User: The target is a sialate O-acetylesterase domain-containing protein from Eucalyptus grandis, possibly just one domain of it. Where on it does the nanobody I'm studying aim to bind?

Target: MVSRATAAVKSGGTIRALLWYQGESDTVVQADAEAYRTNMEKLIGDIRTDLNSPSLLIIQVALASGEGKFVDTVRSAQLGITLPNVKCVDAKGLDLKRDRLHLTTTSQVRLGSMLADAFLASR

Starting nanobody: QVQLVESGGGLVRTGGSLRLSCAASGSISSRYYFKWYRQAPGLQREWIATITSDGDIYYASSVEGRFTGSRENEETVYLYLNNLEPEDTAVYYCEVVDKYYGRSYWGQGTQVTVSS

Advisor: The site centres on a target helix bearing Asp72, Arg75, Leu79 and Gly80, a strand from Lys87 to Asp90, and another helix bearing Met114, Asp117 and Ala118. Numbering runs sequentially along each chain, without an antibody scheme. All structures and binding effects here are computed, not measured.

User: The first round swaps the binder's Tyr100 in CDR3. Is Tyr100Asp a stronger or weaker binder than the start?

Advisor: A weaker one, by prediction. An aromatic ring gives way to a small acid, but neither design docks reliably, so contacts can't say why.

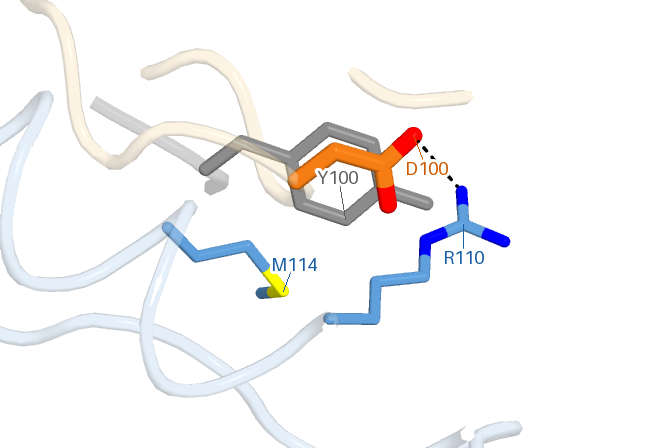
Tyr100Asp near the target's Arg110 and Met114, with the old side chain gray, the new one orange and target residues blue. Throughout, dashed lines are the polar contacts of just the one model drawn; the text follows the consensus of the predictions, so the two can differ.

User: Does Thr50Trp, in CDR2, loosen the binder's hold?

Advisor: Yes, the predicted hold is reduced. Tryptophan adds considerable bulk, though with both placements uncertain I can't point to a clash.

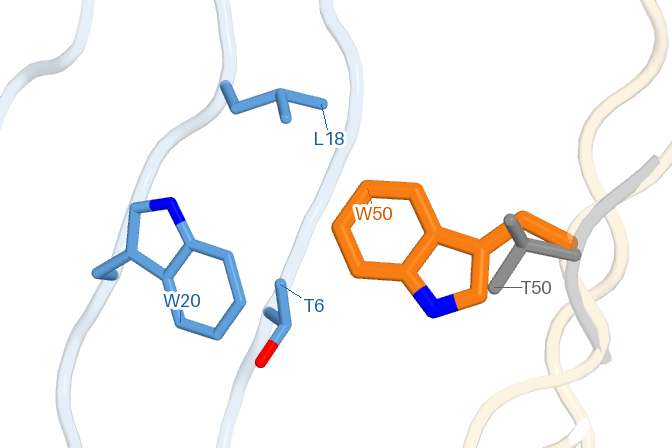
Thr50Trp with the target's Thr6, Leu18 and Trp20, the old binder laid onto the new pose.

User: Is binding gained or reduced with Gly102Ser in CDR3?

Advisor: Reduced, in the model. Serine adds a small polar side chain, but there is no dependable interface to interpret before or after.

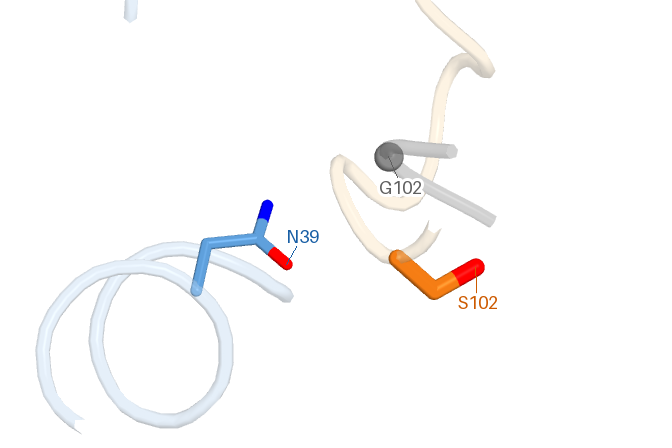
Gly102Ser with the target's Asn39, the old binder laid onto the new pose.

User: Does Tyr33Asn, in CDR1, make it bind better?

Advisor: No, it is predicted to bind worse. Asparagine keeps polarity and gives up the ring. The docking stays unresolved, leaving the cause open.

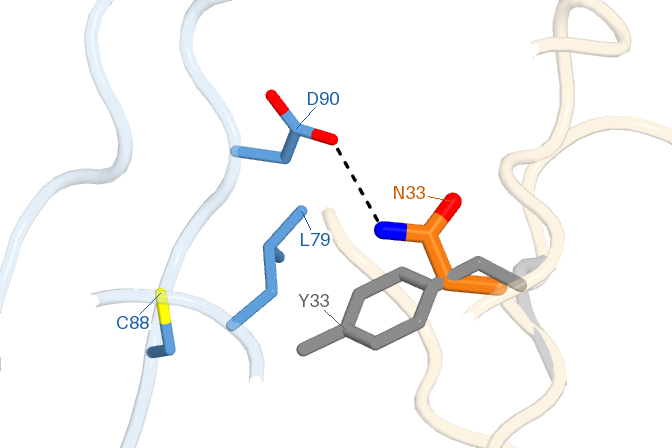
Tyr33Asn near the target's Leu79, Cys88 and Asp90.

User: Tell me if Tyr58Asp, in CDR2, compromises binding.

Advisor: Yes, computed binding is compromised. This trades a ring for a negative charge, again without trustworthy contacts to compare. The starting design remains the current lead.

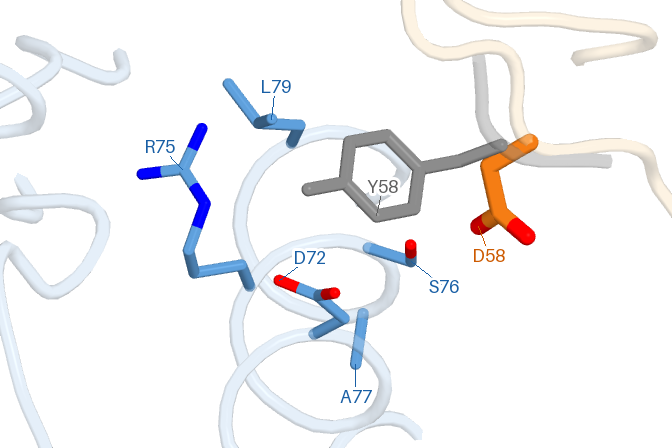
Tyr58Asp near the target's Asp72, Arg75, Ser76 and Leu79.

User: Label Arg31Ser, in CDR1, as a gain, a loss or neutral.

Advisor: A large predicted gain. The binder now settles into a definite position, yet its Ser31 has no consistent contact with the target. The long, positive arginine may have hindered docking or favored another loop shape, but the contacts don't establish that. Arg31Ser is carried forward as the current lead.

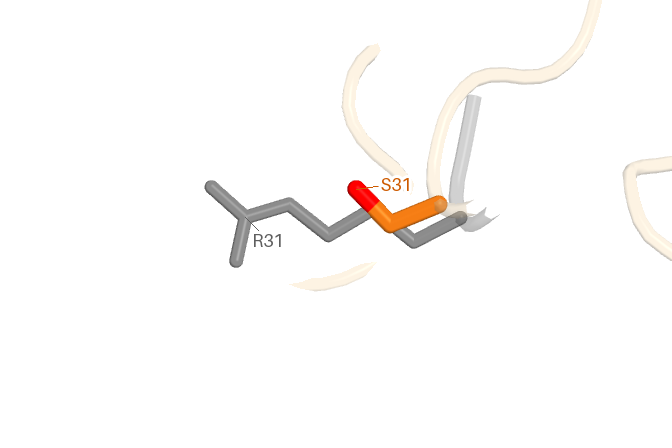
Arg31Ser, with no target residue close enough to draw.

User: Is Lys99Arg, in CDR3, stronger or weaker than the current lead?

Advisor: Far weaker, by prediction. The binder's Lys99 lies against the target's Asp90, shares a backbone-to-backbone hydrogen bond with it, and also bonds to the backbone of the target's Lys92. With arginine, reliable docking disappears. The charge is conserved, so the broader tip probably fits this spot poorly.

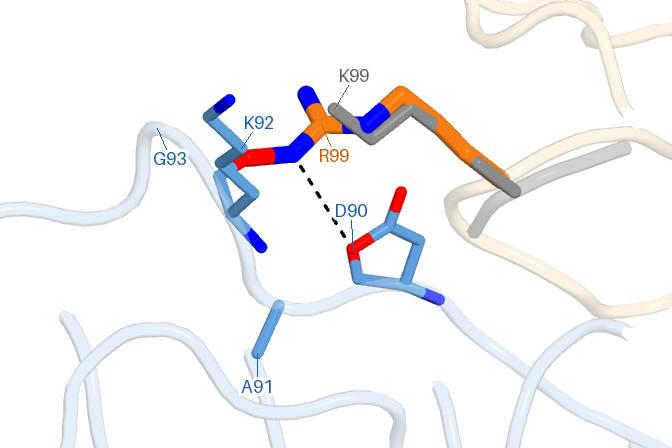
Lys99Arg near the target's Asp90, Ala91, Lys92 and Gly93.

User: Does Tyr33Phe weaken the hold?

Advisor: Yes, the modelled hold is greatly reduced. The binder's Tyr33 rests on the target's Leu79 and hydrogen-bonds to the backbone of its Cys88. Phenylalanine lacks only the hydroxyl, yet the placement becomes uncertain. Together with the earlier asparagine result, this suggests the position needs a polar group held at the ring's full reach.

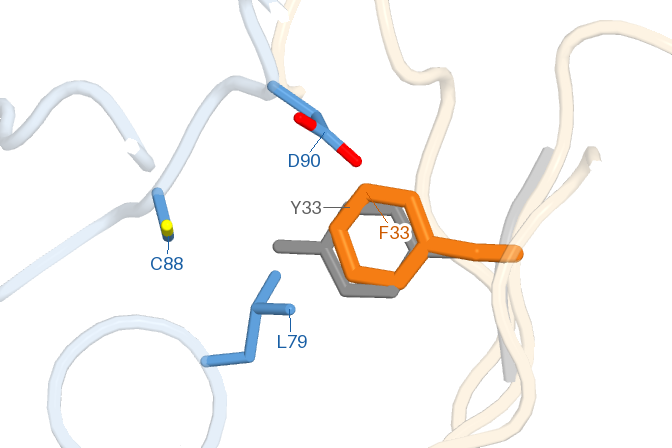
Tyr33Phe near the target's Leu79, Cys88 and Asp90.

User: Is binding gained or reduced with Tyr58Trp?

Advisor: Sharply reduced, in the prediction. The binder's Tyr58 lies along the target helix at Asp72, Ser76 and Leu79, hydrogen-bonding to Asp72 and Arg75. The tryptophan variant has no settled position. Tyrosine's ring and hydroxyl seem to work together, a combination neither tryptophan nor aspartate supplies.

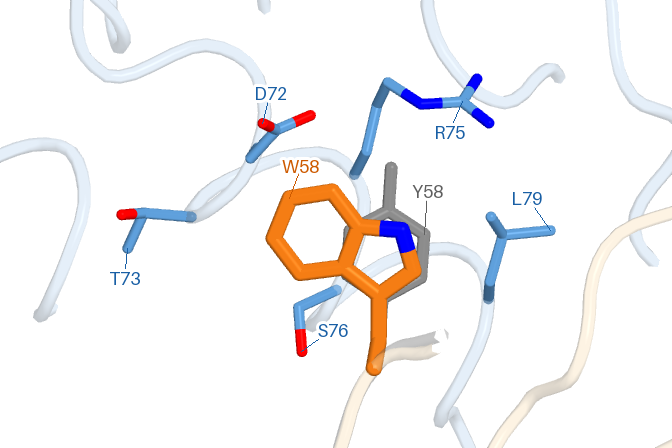
Tyr58Trp laid onto the earlier pose, near the target's Asp72, Arg75, Ser76 and Leu79.

User: Does Lys35Met, in CDR1, improve binding?

Advisor: No, it is expected to bind far worse. The binder's Lys35 hydrogen-bonds to the backbone of the target's Leu79 and Ile81, where the helix ends. Backbone carbonyls at such an end make good partners for a positive amine. Methionine has similar reach but no donor, which may be why the docking is no longer dependable.

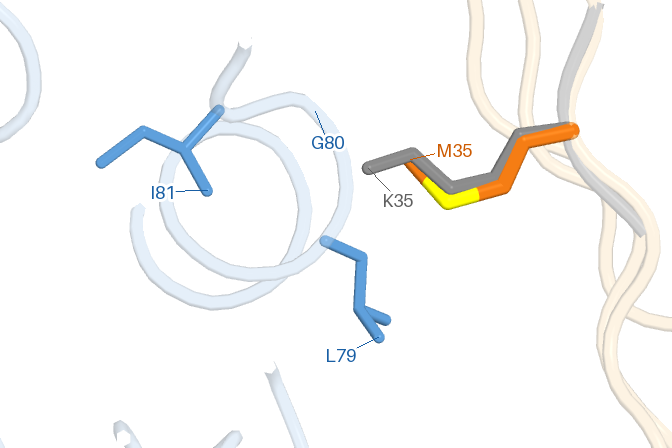
Lys35Met laid onto the earlier pose, near the target's Leu79, Gly80 and Ile81.

User: Tell me if Thr50Arg together with Ser104Val, in CDR3, compromises binding.

Advisor: Yes, severely, according to the model. The binder's Thr50 sits against the target's Leu79 and hydrogen-bonds to its backbone, while the binder's Ser104 only grazes the target's Lys87. The variant has no clear docking. Arginine might crowd the helix, but this round can't separate the two swaps.

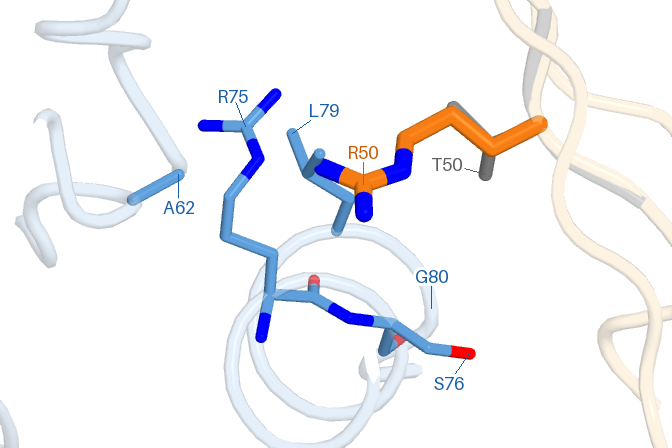
Thr50Arg laid onto the earlier pose, near the target's Arg75, Ser76, Leu79 and Gly80.

User: Label Asp56Leu, in CDR2, plus Gly102Ala: gain, loss or neutral?

Advisor: A predicted gain. The binder's Asp56 forms a salt bridge with the target's Lys92 but sits near the like-charged Asp72. Leucine gives up both attraction and repulsion, only brushing those residues. The binder's Ala102, like the glycine, skims the target's Lys87, Cys88, Val89 and Ala118, and its Tyr58 gains packing against the target's Arg75. Relief of repulsion or a stiffer CDR3 could contribute, but neither swap is isolated. Both join the current lead.

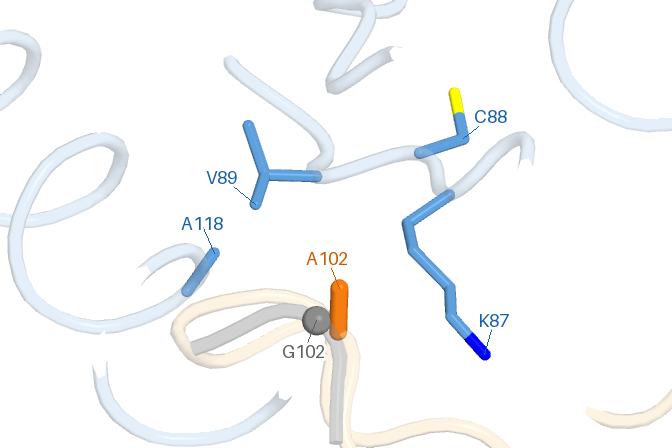
Gly102Ala near the target's Lys87, Cys88, Val89 and Ala118.

User: Is Asp98Asn, in CDR3, stronger or weaker than the current lead?

Advisor: Stronger, by prediction. Neither residue keeps a contact with the target, but the binder's Tyr101 now leans on the target's Ala118. Removing the charge while keeping the size may let the loop sit better, an indirect effect. Asp98Asn joins the current lead.

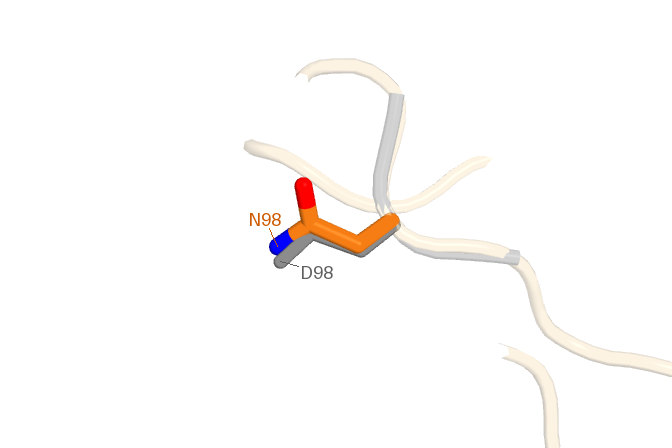
Asp98Asn, with no target residue near enough to show.

User: Does Thr52Val, in CDR2, combined with Tyr100Phe reduce the hold?

Advisor: Yes, the computed hold is reduced. The binder's Val52 keeps threonine's light touch on the target's Arg75 and Leu79 and adds one on Asp90. The binder's Phe100 rests on the target's Met114 as tyrosine does. However, the binder's Lys99 loses its hydrogen bond to the target's Lys92 backbone. That may explain the drop, though either lost hydroxyl could be responsible.

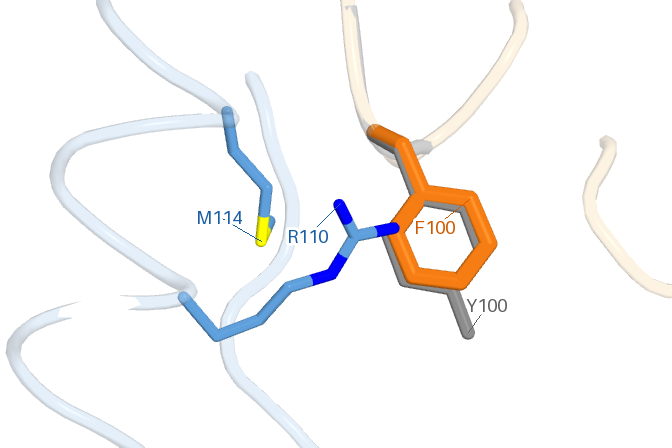
Tyr100Phe near the target's Arg110 and Met114.

User: Is binding gained or reduced with Val97Gly and Ala102Trp, both in CDR3?

Advisor: Greatly reduced, in the model. The binder's Val97 just reaches the target's Cys88, and its Ala102 lies lightly between the target's strand and Ala118. After the swaps, the placement is unreliable. Tryptophan may be too large, or glycine may loosen the loop's base, and the two can't be disentangled.

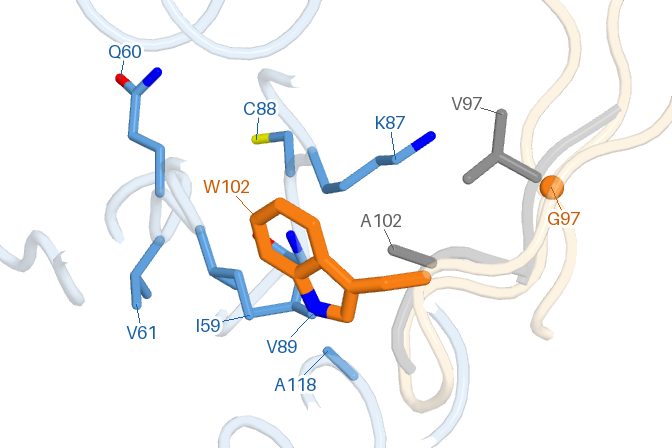
Ala102Trp and Val97Gly laid onto the earlier pose, near target residues including Lys87, Cys88, Val89 and Ala118.

User: Does Lys35Val make it bind better?

Advisor: No, predicted binding is worse. The binder's Lys35 bonds to the target's Leu79 and Ile81 backbone and lies against Gly80, whereas valine merely grazes Leu79. The binder's Tyr58 also loses its packing with the target's Leu79, and its Tyr101 with the target's Ala118. As with methionine, the missing amine is the likely cause, and the effect seems to spread across the interface.

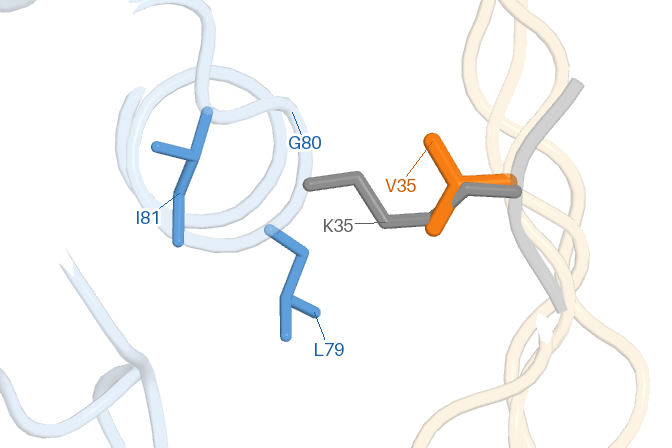
Lys35Val near the target's Leu79, Gly80 and Ile81.

User: Tell me if Thr50Lys compromises binding.

Advisor: Yes, heavily, by prediction. The binder's Thr50 hydrogen-bonds to the target's Leu79 backbone, and with lysine no convincing docking remains. Tryptophan, arginine and lysine all appear in poorer variants here, suggesting room for only a short side chain.

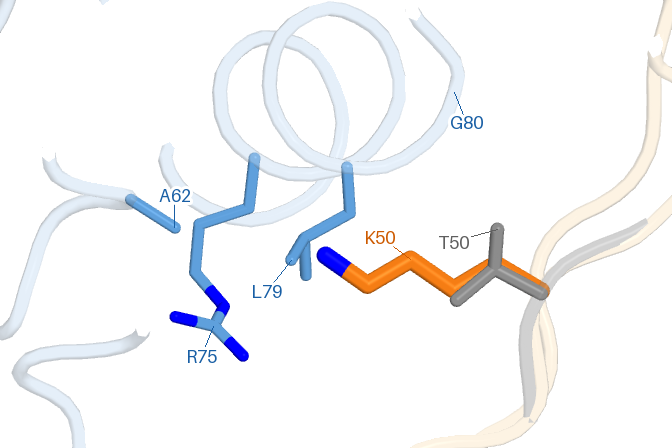
Thr50Lys laid onto the earlier pose, near the target's Arg75, Leu79 and Gly80.

User: Label Tyr101Leu, in CDR3, as a gain, a loss or neutral.

Advisor: A large predicted loss. The binder's Tyr101 covers the target's Asp117 and Ala118, while leucine keeps only Asp117. A broad, flat ring probably covers this helix surface better than a shorter, branched side chain.

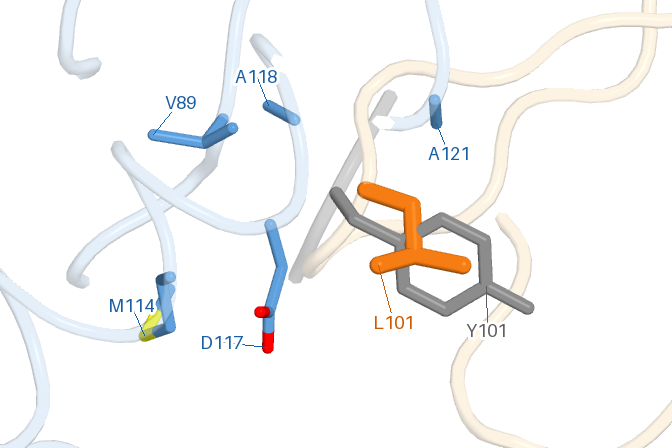
Tyr101Leu near the target's Met114, Asp117, Ala118 and Ala121.

User: Is Tyr101Ile with Ala102Ile stronger or weaker than the current lead?

Advisor: Far weaker, in the prediction. The binder's Tyr101 packing on the target's Asp117 and Ala118, and its light Ala102 contacts, give way to uncertain docking. Losing the ring fits the leucine result, and added bulk at 102 could hurt too, but their shares are unknown.

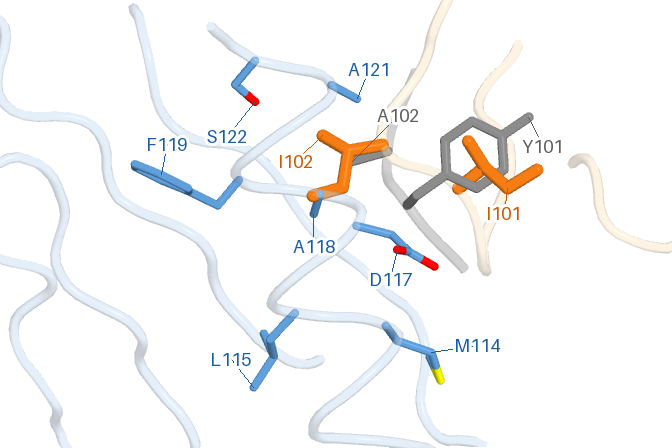
Ala102Ile and Tyr101Ile laid onto the earlier pose, near target residues including Met114, Asp117, Ala118 and Ala121.

User: Which design comes out best overall?

Advisor: The one carrying Arg31Ser, Asp56Leu, Asp98Asn and Gly102Ala. It is predicted to bind far better than the start, with a confidently modelled interface.

Final nanobody: QVQLVESGGGLVRTGGSLRLSCAASGSISSSYYFKWYRQAPGLQREWIATITSDGLIYYASSVEGRFTGSRENEETVYLYLNNLEPEDTAVYYCEVVNKYYARSYWGQGTQVTVSS

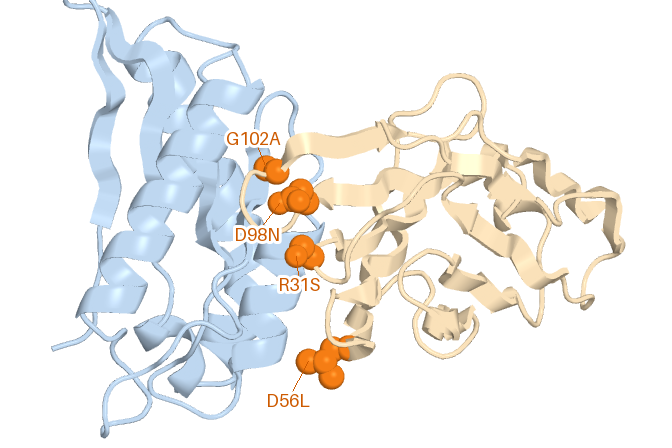
The final complex, with the target pale blue, the binder pale orange and the changed side chains as orange spheres.

User: What does this target want from a binder?

Advisor: The predictions favor hydrogen bonds to exposed target backbone, surrounded by aromatic packing. Around the target's Leu79, they favor a binder lysine at 35 to reach the helix end, a short, polar threonine at 50, and tyrosines at 33 and 58. The first tyrosine bonds to the target's Cys88 backbone, and the second to its Asp72 and Arg75.

In CDR3, they favor Lys99 against the target's Asp90 and Lys92, Tyr100 on its Met114, and Tyr101 over its Asp117 and Ala118. The modelled interface also includes three untested binder positions: Asp54 in a salt bridge with the target's Lys92, framework Tyr37 on its Thr82, and framework Trp47 on its Arg37 and Gly80.

The gains come from positions with little or no contact in the final design, where the predictions favor uncharged residues: serine at 31, asparagine at 98, and leucine at 56 paired with alanine at 102. They disfavor long side chains at 50, nonpolar ones at 35, losing the ring at 101 and, less certainly, bulk at 102. Even conservative swaps at 33, 58 and 99 carry a large predicted cost.